The target is the DNA protection during starvation protein from Chlamydiota.

Target sequence: MELETGMDKDQRGVVAGGLSKLLADTYILYLKTQNSHWNVIGPEFYSLHLLFQSQYEEMAEAVDEIAERIRALGFFIEGTSEAFGNLSTVHEDEKVLPKHEMIQQLVKGHEVVICEARNLSDLAEEHKDPATVDLMGRRLNAHEKAAWMLRSQL

Starting minibinder: SNRVRRIFEQALENMQNAYEILEKELKKAEEEDDDDDDEEIKKKIKRLRKHIAWFDKSMAEVAEKKEEWEKAQNQ

A model of the two together, with the target as the first chain:
Amino acid sequence: MELETGMDKDQRGVVAGGLSKLLADTYILYLKTQNSHWNVIGPEFYSLHLLFQSQYEEMAEAVDEIAERIRALGFFIEGTSEAFGNLSTVHEDEKVLPKHEMIQQLVKGHEVVICEARNLSDLAEEHKDPATVDLMGRRLNAHEKAAWMLRSQL
Amino acid sequence: SNRVRRIFEQALENMQNAYEILEKELKKAEEEDDDDDDEEIKKKIKRLRKHIAWFDKSMAEVAEKKEEWEKAQNQ
């Protein structure tokens, strides 16, 4: 069915392509944060345990919202809801990182997503997509706050 | 599992589509660029090249993560 929303298919496709990259990286960061929640040790355990939980729960909602925006633009995306429940634990036999390195890696992950969201905001604006610009603004706010809170633990 | 692999493949497909569309936009903009001082078309060309480079790098990153994931599945 043709979408009659004021964006043509090419404009929608460009934005959906960018969101697909952001979806993949946000999902990976969600998994890493959830793993950190399970595995952190040290005198700050309780506070970090709760901080990581709030952050990965926020990102789980974000992944769904990004996937649904891709769908609303008229493009398929596979396995968004179901992938979250089954992907976090099976594929890596890694050592648990020390707390400091664990937090550093999460900060780096947020910085990747922040830079992507900033670029996507420009791309969406250039392709008549203010709803995606708004979504990117909300993602930037959430990830920049999360990164600040994580850096404050170093 | 196969579900994680499909997510990576779908993201690459969507990104490849976006890359191809931006390449067409760039080609059109370059054909419209003349020797006059049309700063707007030159700015558009610069932004398009930046976005195209971003998609090219991004597709490589997703493909690399897919390859790493696939290797872990075989261990």

Every structure and binding outcome described here is computed, and none is measured.

Q: The binder's M15 and V62, one on each helix, both rest against target K21. What does M15→W/V62→E do?

A: Predicted affinity is lower. W15 spreads onto target G17 and G18, but E62 finds no steady partner, and binder W54 loses target K21. The new ring may crowd its neighbours, though either swap could be responsible.

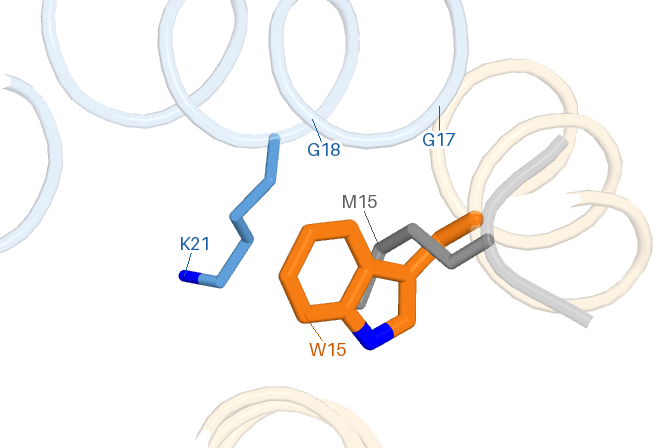
M15→W beside target G17, G18 and K21, with the old side chain gray, the new one orange and target residues blue. These views use one predicted model apiece and draw its polar contacts as dashes; only those that persist from model to model count as bonds in the text.

Q: On the binder's second helix, K50 grazes target N119, while F55 covers target G17, G18 and L123. How does K50→T/F55→V fare?

A: It is predicted to be very harmful, and no reliable bound structure emerges. Glycines leave room for a large ring to lie against a helix, and valine may be too short to fill it. The swap at 50 could also contribute.

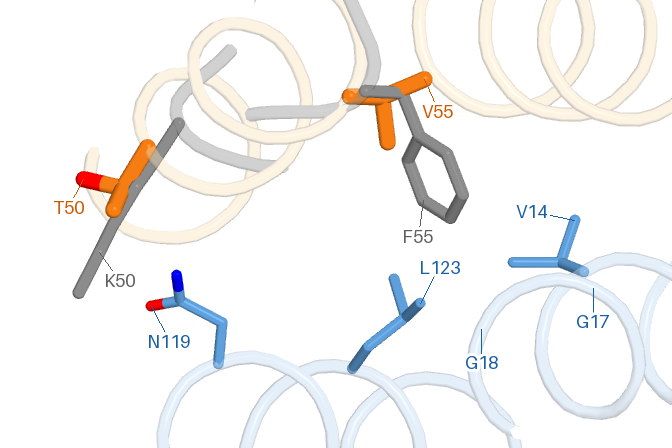
K50→T/F55→V with target G17, G18, N119 and L123.

Q: Binder S1 has no steady contact, L22 touches target V14, and H51 lies on target L123 while hydrogen-bonding to target E126. What follows from S1→Y/L22→M/H51→I?

A: The modelled interaction gets much weaker, with no trustworthy placement of the binder. Isoleucine cannot make histidine's hydrogen bond, a plausible cost, but the swaps cannot be separated.

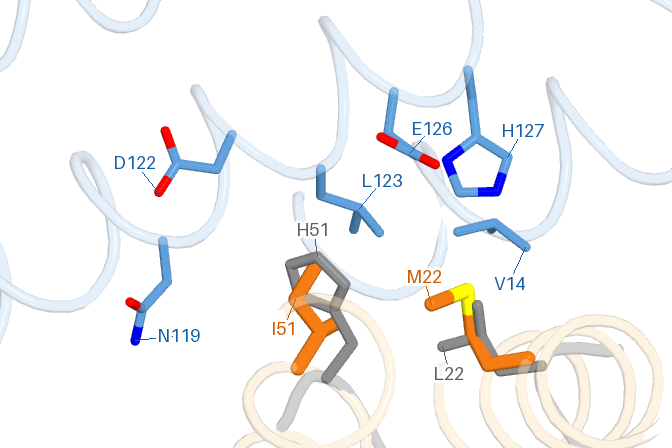
L22→M and H51→I with target V14, L123 and E126.

Q: Binder I7 meets target E78, G79 and A83, E25 hydrogen-bonds to target H127, and E61 pairs with target K21 near the target's acidic D25 and E116. What about I7→F/E25→F/E61→M?

A: This mutant is predicted to be harmless, but is not kept. F7 reaches target L23, A24, Y27, I77 and E78, F25 lies against target D10 and H127, and M61 only brushes target K21. Added packing may offset lost polar bonds, including binder K65's salt bridge to target D25.

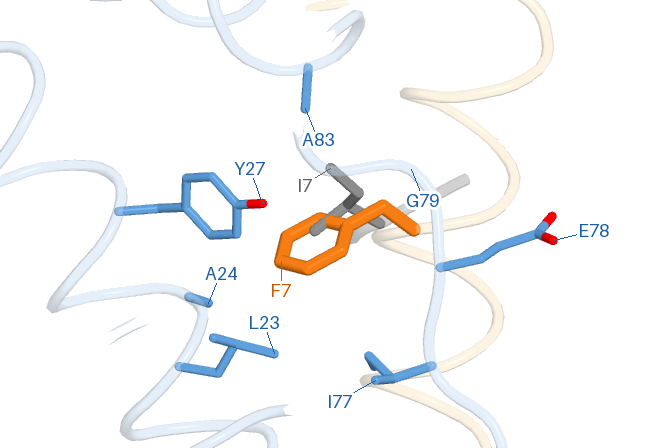
I7→F among target L23, A24, Y27, I77 and E78.

Q: Binder E61 sits between attraction to target K21 and repulsion from nearby acids. What does E61→W do alone?

A: Predicted affinity is about the same, and the starting sequence remains the working design. W61 leans on target K21, while binder K65 loses target D25 and I28. Glutamate's attraction and repulsion may roughly cancel, making it replaceable.

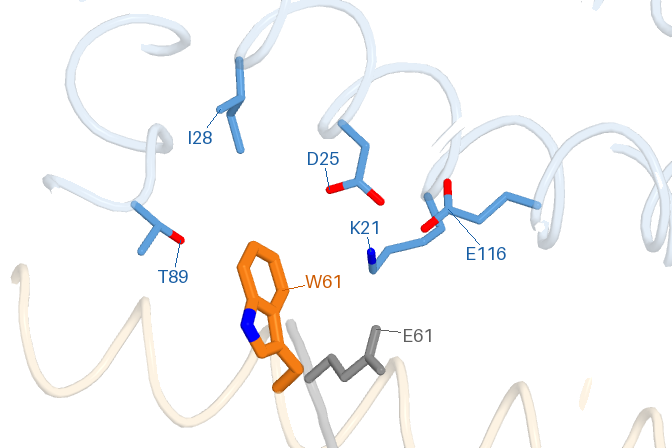
E61→W near target K21, D25 and E116.

Q: V4, on the binder's first helix, skims target L87, and H51 contacts target L123 and E126. What comes of V4→T/H51→W?

A: The modelled interaction gets stronger, and both swaps enter the working design. T4 hydrogen-bonds to the backbone of target A83 and packs against target L87. W51 hydrogen-bonds to target N119 and covers target D122, L123 and E126. Each combines packing with a polar bond, so either or both could explain the gain.

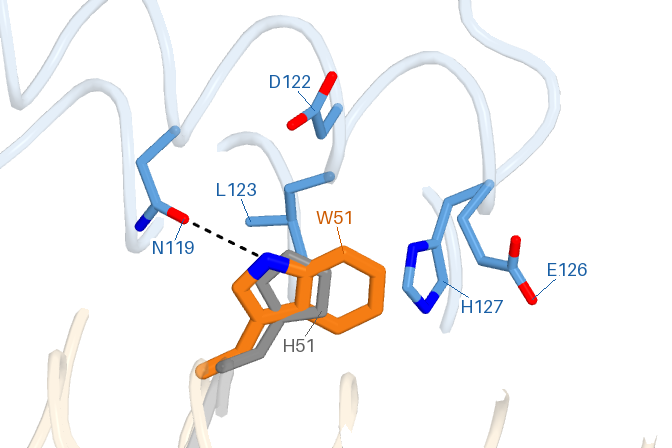
H51→W with target N119, D122, L123 and E126.

Q: R47, on the binder's second helix, forms a salt bridge with target E126. What happens with R47→E?

A: The swap is predicted to be harmful. E47 puts a negative charge beside target E126, probably turning attraction into repulsion.

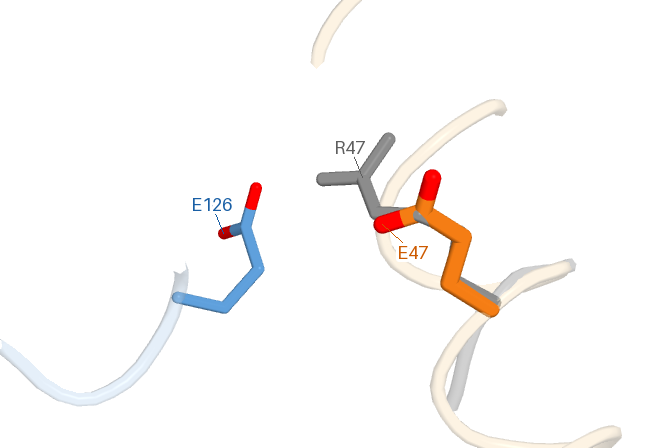
R47→E beside target E126.

Q: Binder F55 lies over target G17, G18 and L123. How does F55→L compare?

A: Predicted affinity is lower. L55 makes no steady target contact. Being hydrophobic is apparently not enough: this site seems to need the ring's reach and flat face, which also fits the earlier valine mutant.

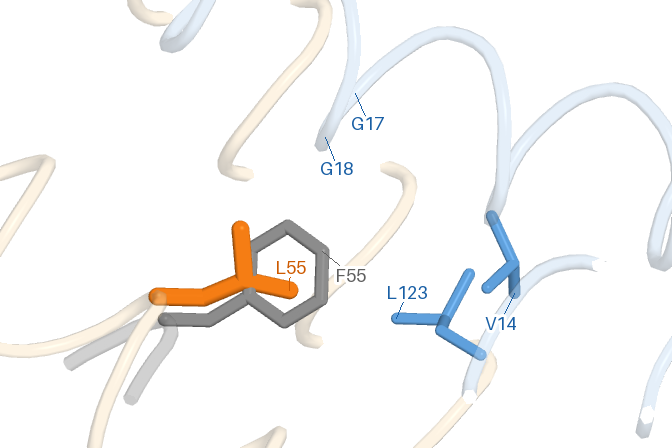
F55→L with target G17, G18 and L123.

Q: On the binder's first helix, R6 makes a salt bridge with target E78, and N14 hydrogen-bonds to target S20 and the backbone of target F76. What is the effect of R6→K/N14→Q?

A: The modelled interaction holds about level, so the working design stays. K6 loses its partner, while Q14 keeps the backbone bond and now packs against target S20. The binder shifts, and new contacts, such as its K65 bonding to the backbone of target G85, may compensate.

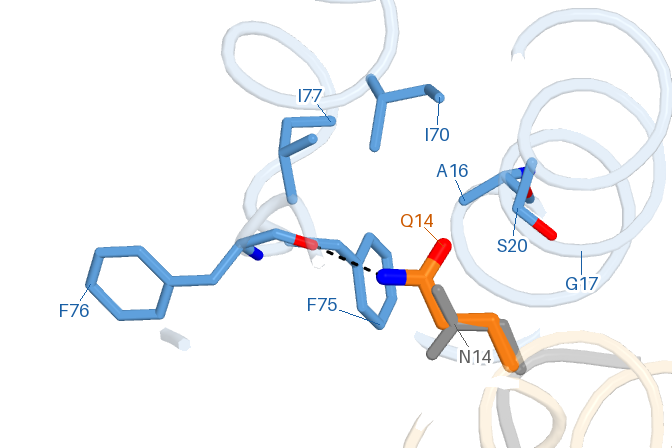
N14→Q near target S20 and F76.

Q: K66, on the binder's second helix, has no steady contact with the target. What does K66→Y bring?

A: It is predicted to be helpful and joins the working design. Y66 makes no steady contact either, but the binder settles differently: I7 moves from target E78 to E82, and F8 meets target N86. The effect appears indirect, and the contacts do not reveal its cause.

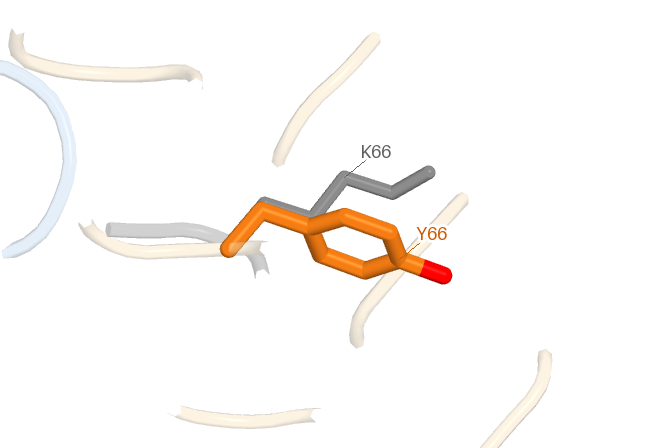
K66→Y, with the old binder laid onto the new pose and no target residue close enough to draw.

Q: Binder I21 touches target D10, G13 and V14, and W54 lies across target G18, K21 and E116. How does I21→V/W54→N turn out?

A: Predicted affinity is far lower. V21 keeps target D10 and V14, but N54 gives up the tryptophan's contacts and merely grazes target N119. Losing that broad ring is the likelier cause, although this pair alone cannot show it.

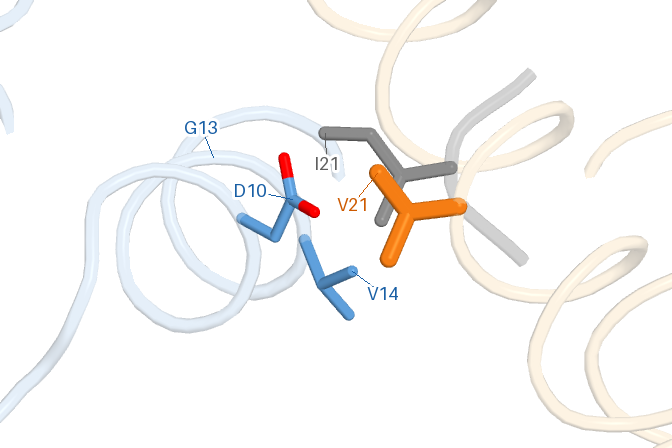
I21→V with target D10, G13 and V14.

Q: Binder L22 rests on target V14, and R47 pairs with target E126. What results from L22→M/R47→L?

A: The modelled interaction gets weaker. M22 keeps target V14 and adds L123, while L47 has no steady contact. The missing salt bridge probably outweighs the extra packing, in line with the charge reversal at 47.

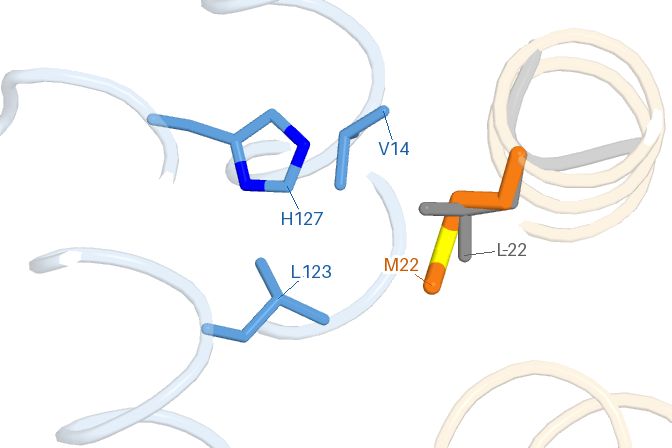
L22→M with target V14, L123 and H127.

Q: What does I21→V do by itself, where the binder's isoleucine meets target D10, G13 and V14?

A: It is predicted to be harmless, and the working design is unchanged. V21 lets go of target G13, which seems dispensable. That points to W54→N as the main source of the earlier large loss.

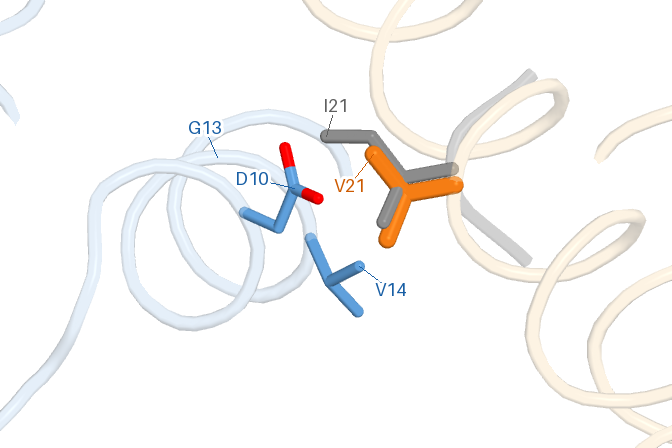
I21→V alone, beside target D10, G13 and V14.

Q: Binder R47 and W51 both contact target E126, and W51 also reaches target N119, D122 and L123. Where does R47→H/W51→S lead?

A: This pair is predicted to be harmful. H47 hydrogen-bonds to target E126 and packs against it, but S51 hardly reaches target L123. Serine leaves the patch uncovered, and a mostly neutral histidine is probably a poor substitute for arginine's charge, so both may contribute.

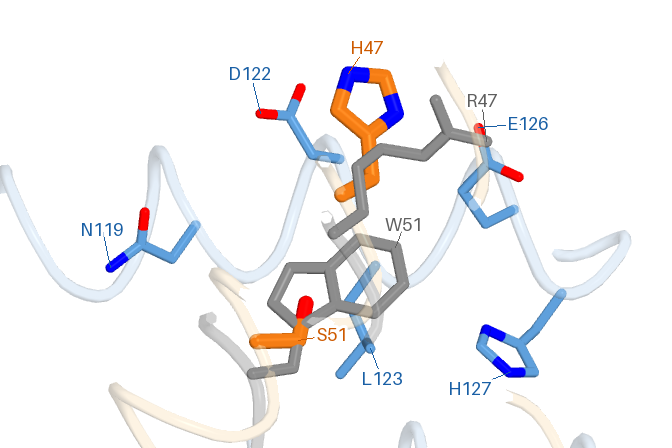
R47→H/W51→S with target N119, D122, L123 and E126.

Q: Binder I7 now touches target E82, R47 pairs with target E126, and W54 covers target G18, K21 and E116. What does I7→L/R47→V/W54→R do?

A: The modelled interaction gets far weaker, and no dependable complex is predicted. The mutant removes both a salt bridge and a ring that earlier results suggest matter, and R54 could be repelled by target K21. Without a structure, these remain inferences.

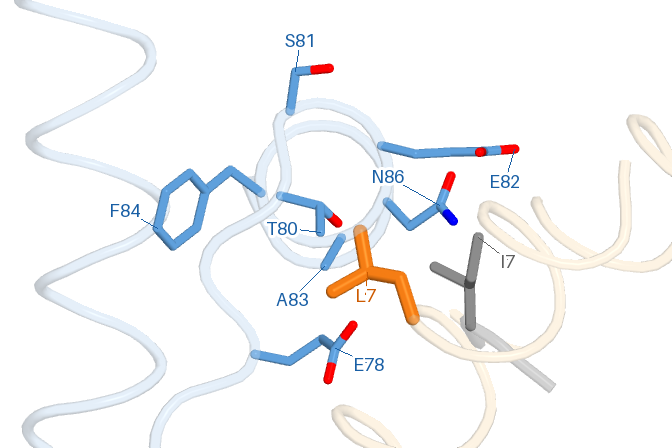
I7→L near target E78, E82 and A83, with the mutant laid onto the earlier design's pose.

Q: Along the binder's first helix, I7 meets target E82, F8 meets target N86, and I21 meets target D10, G13 and V14. How does I7→G/F8→I/I21→V fare?

A: Predicted affinity is higher, and all three swaps are kept. G7 makes only glancing contact, I8 packs against target A83 and N86, and V21 holds target D10 and V14. Binder T4 gains a hydrogen bond to target T80 and packs against target E82 and A83. Since I21→V alone changed little, the smaller side chains at 7 and 8 may be letting this end of the helix sit closer.

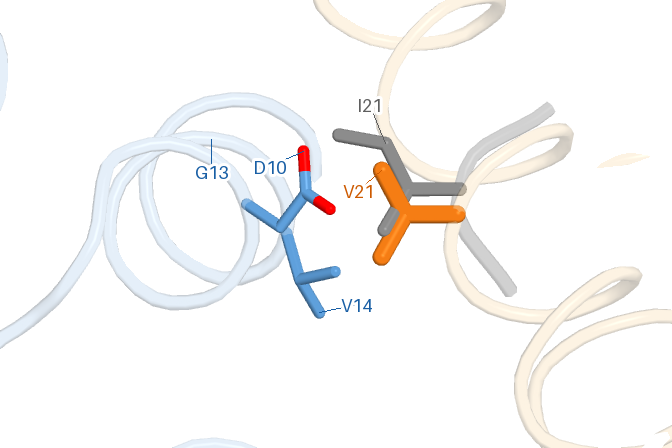
I21→V against target D10, G13 and V14.

This mutant is the best design overall, carrying V4→T/I7→G/F8→I/I21→V/H51→W/K66→Y. Its predicted binding is far stronger than the starting design's, and its interface is modelled with confidence.

Final sequence: SNRTRRGIEQALENMQNAYEVLEKELKKAEEEDDDDDDEEIKKKIKRLRKWIAWFDKSMAEVAEKYEEWEKAQNQ

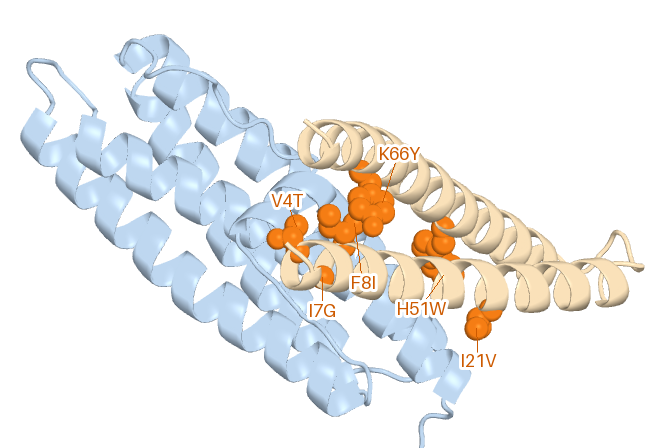
The whole final complex, with the target pale blue, the binder pale orange and side chains that differ from the start as orange spheres.

The predictions favor large aromatic side chains on the binder's second helix: F55 over target G17, G18 and L123, W54 across target G18, K21 and E116, and W51 over target D122, L123 and E126, with a hydrogen bond to target N119. They also favor a positive R47 facing target E126, and tyrosine at binder position 66 for unclear reasons.

On the first helix, they favor compact residues at 4, 7 and 8, tested only in combinations, with T4 hydrogen-bonding to target T80 and E82. An amide at binder position 14 reaches the backbone of target F76, while 21 and 61 tolerate some variation. The changes to avoid, by these predictions, are shrinking the rings at 51, 54 or 55 and removing or reversing the charge at 47.